Engineer: The target is the PTS system fructose-specific IIC component from Nocardioides.

Target sequence: MTSSPAPFTTADLVTLDHPGGQDARDVVASLAARLTDAGRVSDAEAFVEAVMVREALESTVLPGGLALPHARSAAVDTLSVAVARLAAPVSFHDDKPDVDVVLLIAAPEEDPSSYLALLAKIAGACVRTSFRTELRGAGSADEAAGLVTGAIGRI

Starting binder: EEEEEEEEEEEVKEEIKKMAKSFKESIAERKLSAPTAAALEEIVDWFLKAADNLDEDDDDDDDDDDEYDEEGPLILIKLLKLFKIFLDNV

Folding the sequences together gives this model.
């Protein structure tokens, strides 16, 4: 399958029972390290900074305790989603719900239409109660990756 | 009490529609590439459809389906804000 595009997420990009951290940056940095180890991101620190700048414009924390941190960055080589289900909720912002599920979306700077389509599919899935419940109840990283892949479908 | 809840949902539904229509107008005013404009228009269409479905759960089911819970309308409003940030930075 030499010409197939890389999948947006895989079990290697999913961390169940993630220990969390002190704040959003810790969780984002942990997921960015996974993306870097998988070859999806070439400069983890630059990508984390882009995500935190974007988060500061308007928080991506949703009602229900999910967060969708995201950025388009030159540090990203491959459009990807990394997932953390946090063992203990983390406060991303003082006036928002604590977060226990994070879907970090990493996008190259070229082709913003694919990035928008991916973000829209993930965001739409998060509106559905079944998606949130199934993701929280997933028994393995492979199962969680399959739920996310299924929600994205074709772009 | 039930009547009051229906009025609040209708107000939220109308606010979502108003925000989505304003977003659509903003897309038309920006000189975006055709693929980017098409993707944003699909997102707007999705929001308008989602707003209509907030109270139409008895029709379109294939039954695995999910109804939006009481957080759904709030999530939709939040997502519109997130996509507005994207538009302003494209």
């Amino acid at each position: 399958m030499t010409s197939s595009p890389a999948p947006f997420t895989t079990a290697d990009l999913v961390t169940l029972d993630h220990p969390g951290g002190q704040d959003a940056r810790d969780v984002v940095a942990s997921l960015a390290a996974r993306l870097t180890d998988a070859g999806r991101v070439s400069d983890a620190e630059a990508f984390v900074e882009a995500v935190m700048v974007r988060e500061a414009l308007e928080s991506t924390v949703l009602p229900g305790g999910l967060a969708l941190p995201h950025a388009r960055s030159a540090a990203v080589d491959t459009l990807s989603v990394a997932v953390a289900r946090l063992a203990a909720p983390v406060s991303f912002h003082d006036d928002k719900p604590d977060v226990d599920v994070v879907l970090l979306i990493a996008a190259p700077e070229e082709d913003p239409s694919s990035y928008l389509a991916l973000l829209a599919k993930i965001a739409g899935a998060c509106v559905r109660t079944s998606f949130r419940t199934e993701l929280r109840g997933a028994g393995s990283a492979d199962e969680a990756a399959g739920l996310v892949t299924g929600a994205i479908g074709r772009i | 009490e039930e009547e009051e809840e229906e009025e609040e949902e209708e107000e939220v539904k109308e606010e979502i529609k108003k925000m989505a229509k304003s977003f659509k107008e903003s897309i038309a005013e920006r000189k975006l590439s055709a693929p980017t404009a098409a993707a944003l228009e699909e997102i707007v269409d999705w929001f308008l459809k989602a707003a209509d479905n907030l109270d139409e759960d008895d029709d379109d089911d294939d039954d695995d389906d999910d109804e939006y819970d009481e957080e759904g309308p709030l999530i939709l409003i939040k997502l519109l804000k997130l996509f507005k940030i994207f538009l302003d930075n494209v």

Every structure and binding outcome discussed here is a computed prediction, not a measurement.

What happens with tryptophan in place of the binder's Asp69, tyrosine in place of Ile75 and glutamine in place of Ile85?

Analyst: Asp69, in a loop, forms a salt bridge with target Arg132. In helix 3, Ile75 touches target Leu62, Pro63 and Val127, while Ile85 meets target Arg54 and Glu58. Together the replacements are expected to reduce affinity, so the starting binder remains the current lead. The variant has no reliably modelled binding arrangement, and no single replacement can be blamed.

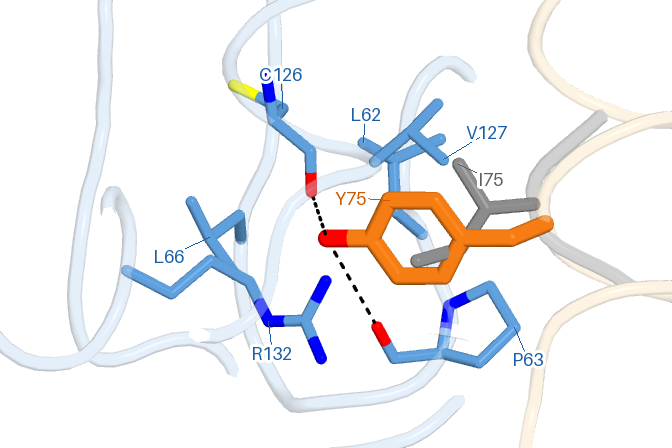
Tyrosine (orange) in place of binder Ile75 (gray), with target residues including Leu62, Pro63 and Val127 in blue. Only one of the repeated predictions is pictured each time, with dashes for its possible hydrogen bonds; the text follows the consensus of the predictions, so the two can differ.

Engineer: What about isoleucine in place of Leu82, which rests against target Glu58 and Thr60 from helix 3?

Analyst: That is predicted to be helpful, and the variant becomes the current lead. Ile82 keeps the Thr60 contact and makes a backbone hydrogen bond to target Arg54, while binder Lys81 now touches Glu58. Branching nearer the backbone may fit this spot better.

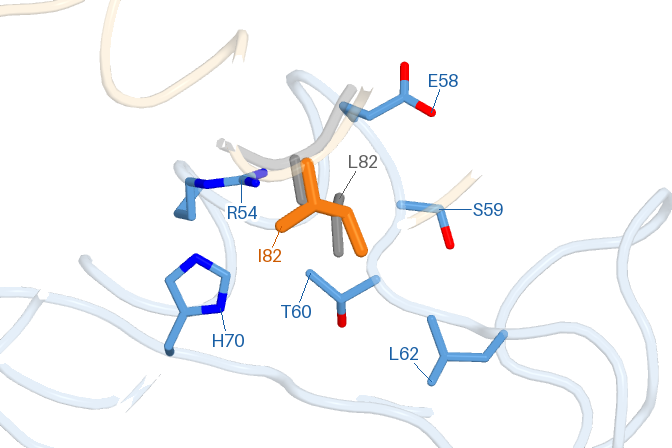
Isoleucine in place of Leu82, with target Arg54, Glu58 and Thr60.

Engineer: In helix 2, Leu40 touches target Leu116. How does phenylalanine fare in its place?

Analyst: It is expected to enhance affinity and is carried forward. Phe40 still meets Leu116, and binder Phe86 gains contact with target Leu119. The larger nonpolar side chain probably fills the space beside this target helix more completely.

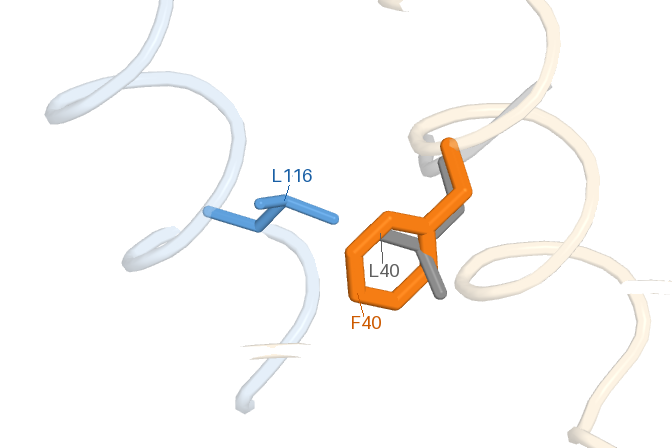
Phenylalanine in place of Leu40, with target Leu116.

Engineer: And tryptophan in place of Ile82, which sits against target Thr60?

Analyst: This is predicted to be very harmful, so Ile82 stays. Tryptophan reaches target Thr60, Leu62 and Leu68 and hydrogen-bonds to the Ser59 backbone. However, binder Lys81 loses target Glu58, and binder Ile85 loses target Leu57. The bulky ring may make its own contacts at its neighbors' expense.

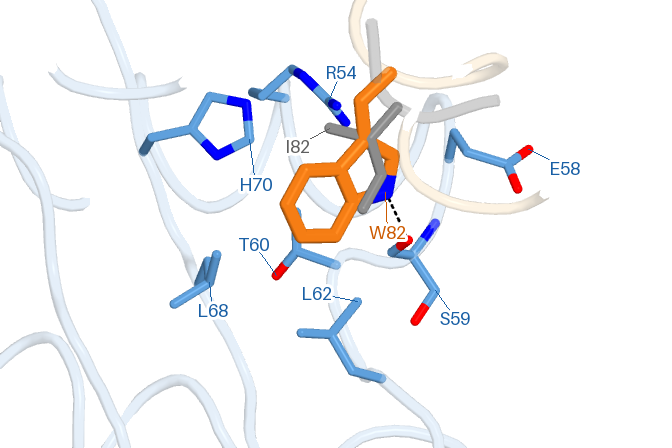
Tryptophan in place of Ile82, with target Ser59, Thr60, Leu62 and Leu68.

Engineer: Glu71, in helix 3, touches target Pro63 and hydrogen-bonds to the Gly64 backbone. What does asparagine do in its place?

Analyst: The replacement is predicted to be harmless but offers no gain, and the current lead stands. Asn71 keeps Pro63 without the hydrogen bond, and binder Ala39 loses contact with target Leu116. That suggests the bond contributes little.

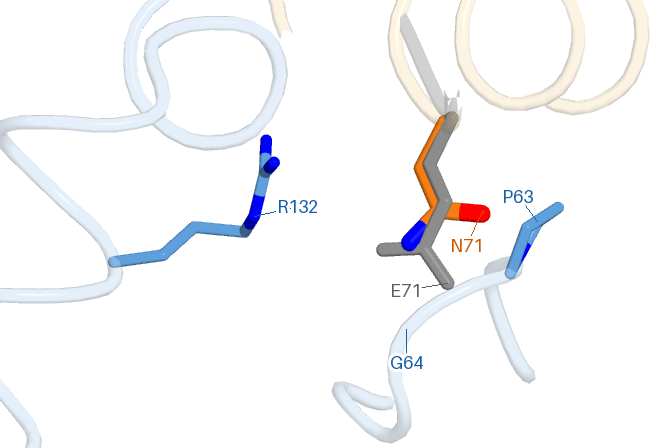
Asparagine in place of Glu71, with target Pro63 and Gly64.

Engineer: Suppose a variant has aspartate in place of Glu67, alanine in place of Leu79 and methionine in place of Ile82.

Analyst: Loop residue Glu67 only grazes target Thr129. In helix 3, Leu79 contacts target Leu62 and Ala123, and Ile82 contacts Thr60. The combination is expected to reduce affinity sharply and is dropped. Asp67 touches target Arg128 and hydrogen-bonds with Thr129 and Ser130, and Met82 reaches target Thr60, Leu68 and Leu119, but Ala79 scarcely meets Ala123. Lost nonpolar contact at position 79 may outweigh the gains, though this variant cannot separate the effects.

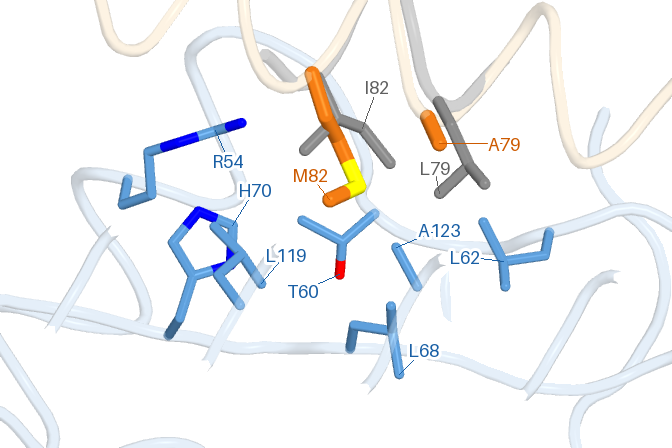
Methionine in place of Ile82 and alanine in place of Leu79, with target Thr60, Leu62, Leu68, Leu119 and Ala123.

Engineer: How about arginine in place of Lys78 in helix 3?

Analyst: Lys78 forms a salt bridge with target Glu58, hydrogen-bonds to the Ser59 backbone and touches Leu62 and Pro63, close to the target's similarly charged Lys96. Arginine is expected to leave affinity about the same and is not kept. It adds a hydrogen bond to the target's Val61 backbone but loses Leu62. Both the salt bridge and the nearby like charge remain, which may be why little changes.

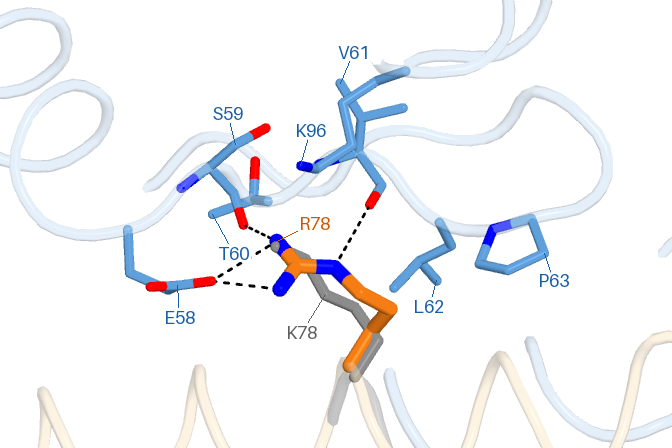
Arginine in place of Lys78, with target Glu58, Ser59, Val61 and Lys96.

Engineer: On the same helix, Leu74 leans on target Pro63. What if methionine takes its place?

Analyst: The predicted effect is neutral, so Leu74 stays. Methionine also touches Pro63, and either nonpolar side chain seems adequate there.

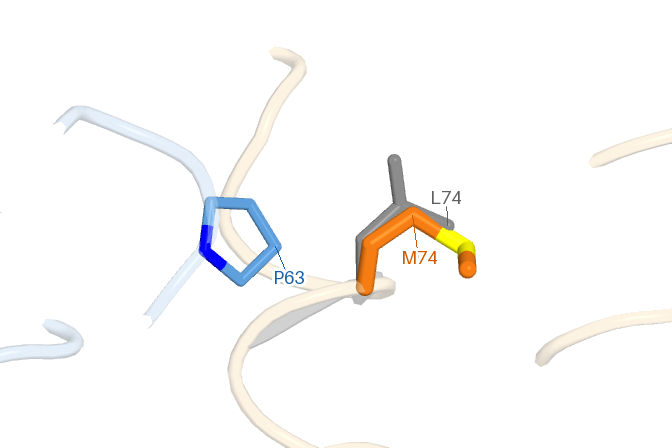
Methionine in place of Leu74, with target Pro63.

Engineer: What about arginine in place of Glu71, the residue contacting target Pro63 and Gly64?

Analyst: Reversing the charge is predicted to be harmless, without displacing the current lead. Arg71 lies against Gly64, lacks the hydrogen bond and brings positive charge near target Arg132. Taken with the asparagine variant, this suggests a tolerant position.

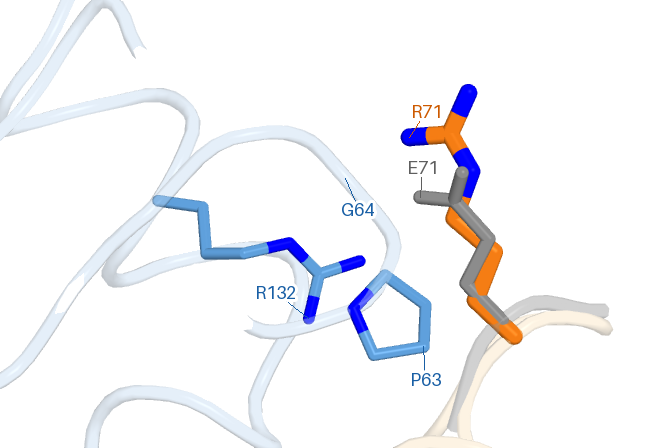
Arginine in place of Glu71, with target Pro63, Gly64 and Arg132.

Engineer: And alanine in place of Leu79 alone, where leucine touches target Leu62 and Ala123?

Analyst: It is expected to reduce affinity, so leucine is retained. Ala79 loses Leu62 and hardly reaches Ala123, although binder Ile75 gains target Cys126. The short side chain probably leaves a hydrophobic gap, which could also explain part of the earlier combined loss.

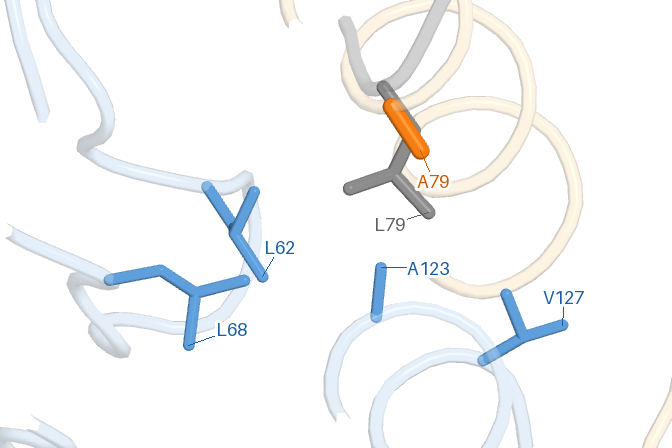
Alanine in place of Leu79, with target Leu62 and Ala123.

Engineer: Thr36, in helix 2, just brushes target Pro112, Ser113 and Leu116. How does leucine do in its place?

Analyst: Leucine is predicted to be helpful and joins the current lead. It settles against Pro112 and Ser113, though binder Ala39 loses its contact with Leu116. A longer, nonpolar side chain plausibly spans a gap that threonine leaves open.

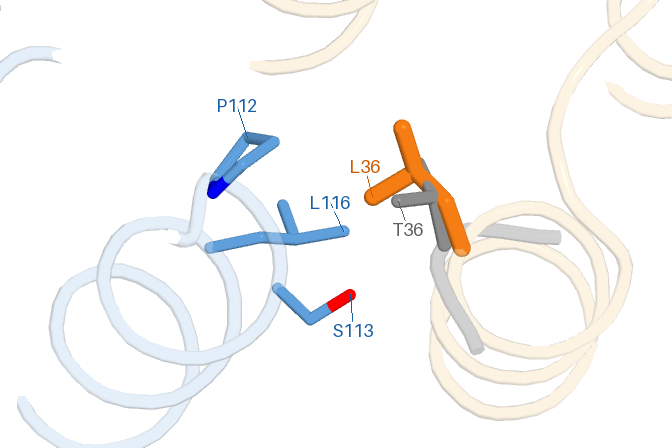
Leucine in place of Thr36, with target Pro112, Ser113 and Leu116.

Engineer: What follows from histidine in place of Lys81, which touches target Glu58 from helix 3?

Analyst: Predicted affinity is essentially unchanged, and Lys81 stays. Histidine keeps the Glu58 contact. Elsewhere, binder Glu71 hydrogen-bonds to target Gly64 and binder Lys78 gains target Thr60, while binder Ile85 loses Glu58. These shifts may balance out.

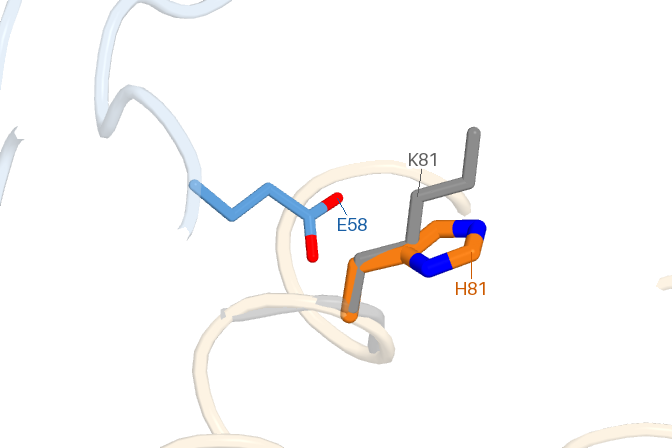
Histidine in place of Lys81, with target Glu58.

Engineer: Phe83, also in helix 3, contacts target Leu116, Leu119, Ala120 and Ala123. What about isoleucine in its place?

Analyst: That replacement is predicted to be harmful and is left behind. Ile83 keeps only Leu119. Binder Lys81 also loses target Glu58, while binder Glu71 gains target Pro63. Isoleucine appears too small to cover the patch that the ring spans.

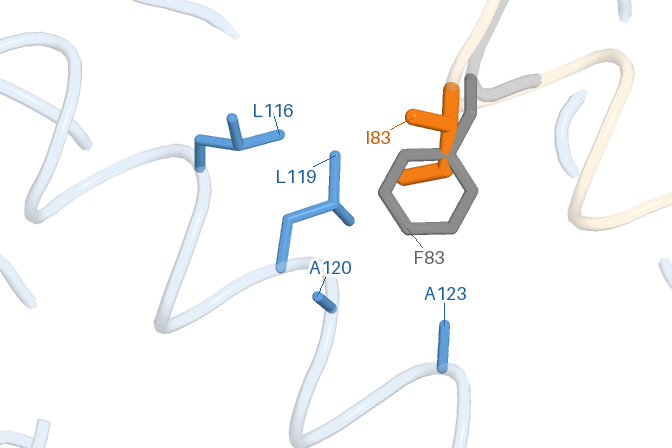
Isoleucine in place of Phe83, with target Leu116, Leu119, Ala120 and Ala123.

Engineer: And tyrosine in place of Phe40, against target Leu116?

Analyst: Tyrosine is expected to reduce affinity greatly, so Phe40 remains. It still touches Leu116, and the contacts do not explain the loss. One possibility is that its hydroxyl is buried without a hydrogen-bonding partner.

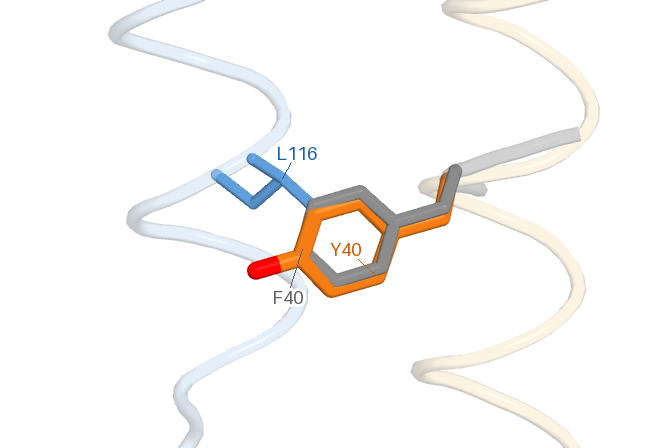
Tyrosine in place of Phe40, with target Leu116.

Engineer: What happens with isoleucine in place of Ala39, glycine in place of Asp58 and glutamine in place of Lys78?

Analyst: Ala39, in helix 2, only skims target Leu116, and the binder's loop residue Asp58 has no lasting target contact. Lys78 pairs with target Glu58 and contacts Ser59, Leu62 and Pro63, near Lys96. The set is expected to enhance affinity, making this variant the current lead.

Ile39 contacts target Ser113, Leu116 and Ala117, while binder Leu36 shifts from Ser113 to Leu116. Gly58 makes no stable contact either. Gln78 hydrogen-bonds to target Glu58, Lys96 and the Ser59 backbone, and still touches Leu62. Fuller nonpolar contact and relief of charge repulsion may both help, but no replacement can be credited alone.

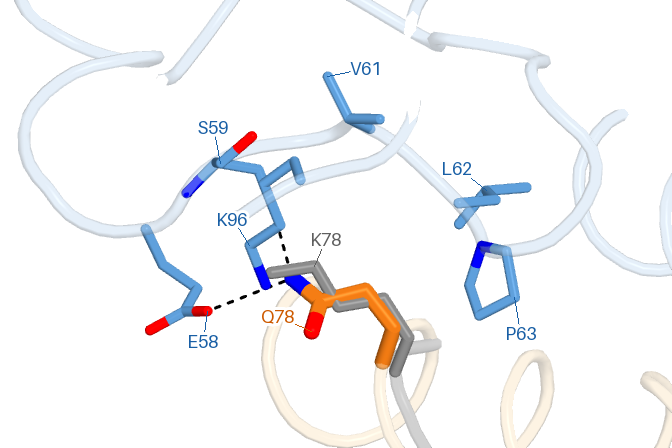
Glutamine in place of Lys78, with target Glu58, Ser59, Leu62 and Lys96.

Engineer: Which design is best overall?

Analyst: That variant, carrying Leu36, Ile39, Phe40, Gly58, Gln78 and Ile82. Together these are expected to enhance affinity greatly over the start, and the interface is confidently modelled.

Final binder: EEEEEEEEEEEVKEEIKKMAKSFKESIAERKLSAPLAAIFEEIVDWFLKAADNLDEDGDDDDDDDDEYDEEGPLILIQLLKIFKIFLDNV

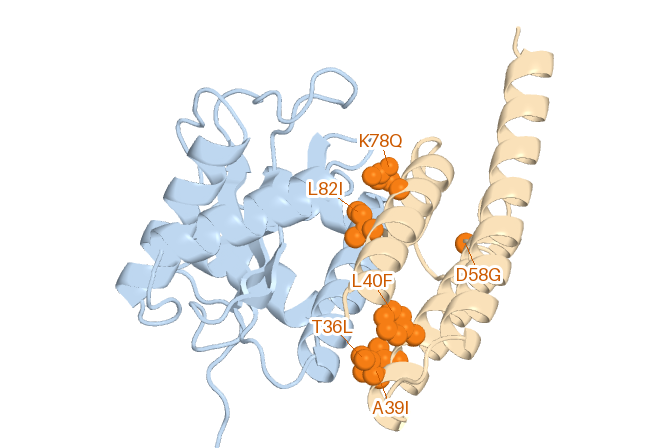
The final complex, with the target pale blue, the binder pale orange and side chains that differ from the start as orange spheres.

Engineer: So what does this target want from a binder?

Analyst: The predictions favor nonpolar coverage of the target helix running from Pro112 to Val127. Binder Leu36, Ile39, Phe40, Ile43, Phe83 and Phe86 surround target Leu116, binder Leu79 covers Ala123, and binder Trp46 and Ile75 meet Val127. Beside target Thr60, they favor isoleucine at binder position 82. Near the oppositely charged target Glu58 and Lys96, a neutral hydrogen-bonding side chain may suit position 78, though that evidence comes from a combined variant.

Binder positions 71, 74 and 81 tolerate the replacements tried. The predictions argue against shrinking Leu79 or Phe83, adding a hydroxyl to Phe40, or putting tryptophan at 82, even though that larger side chain touches more of the target.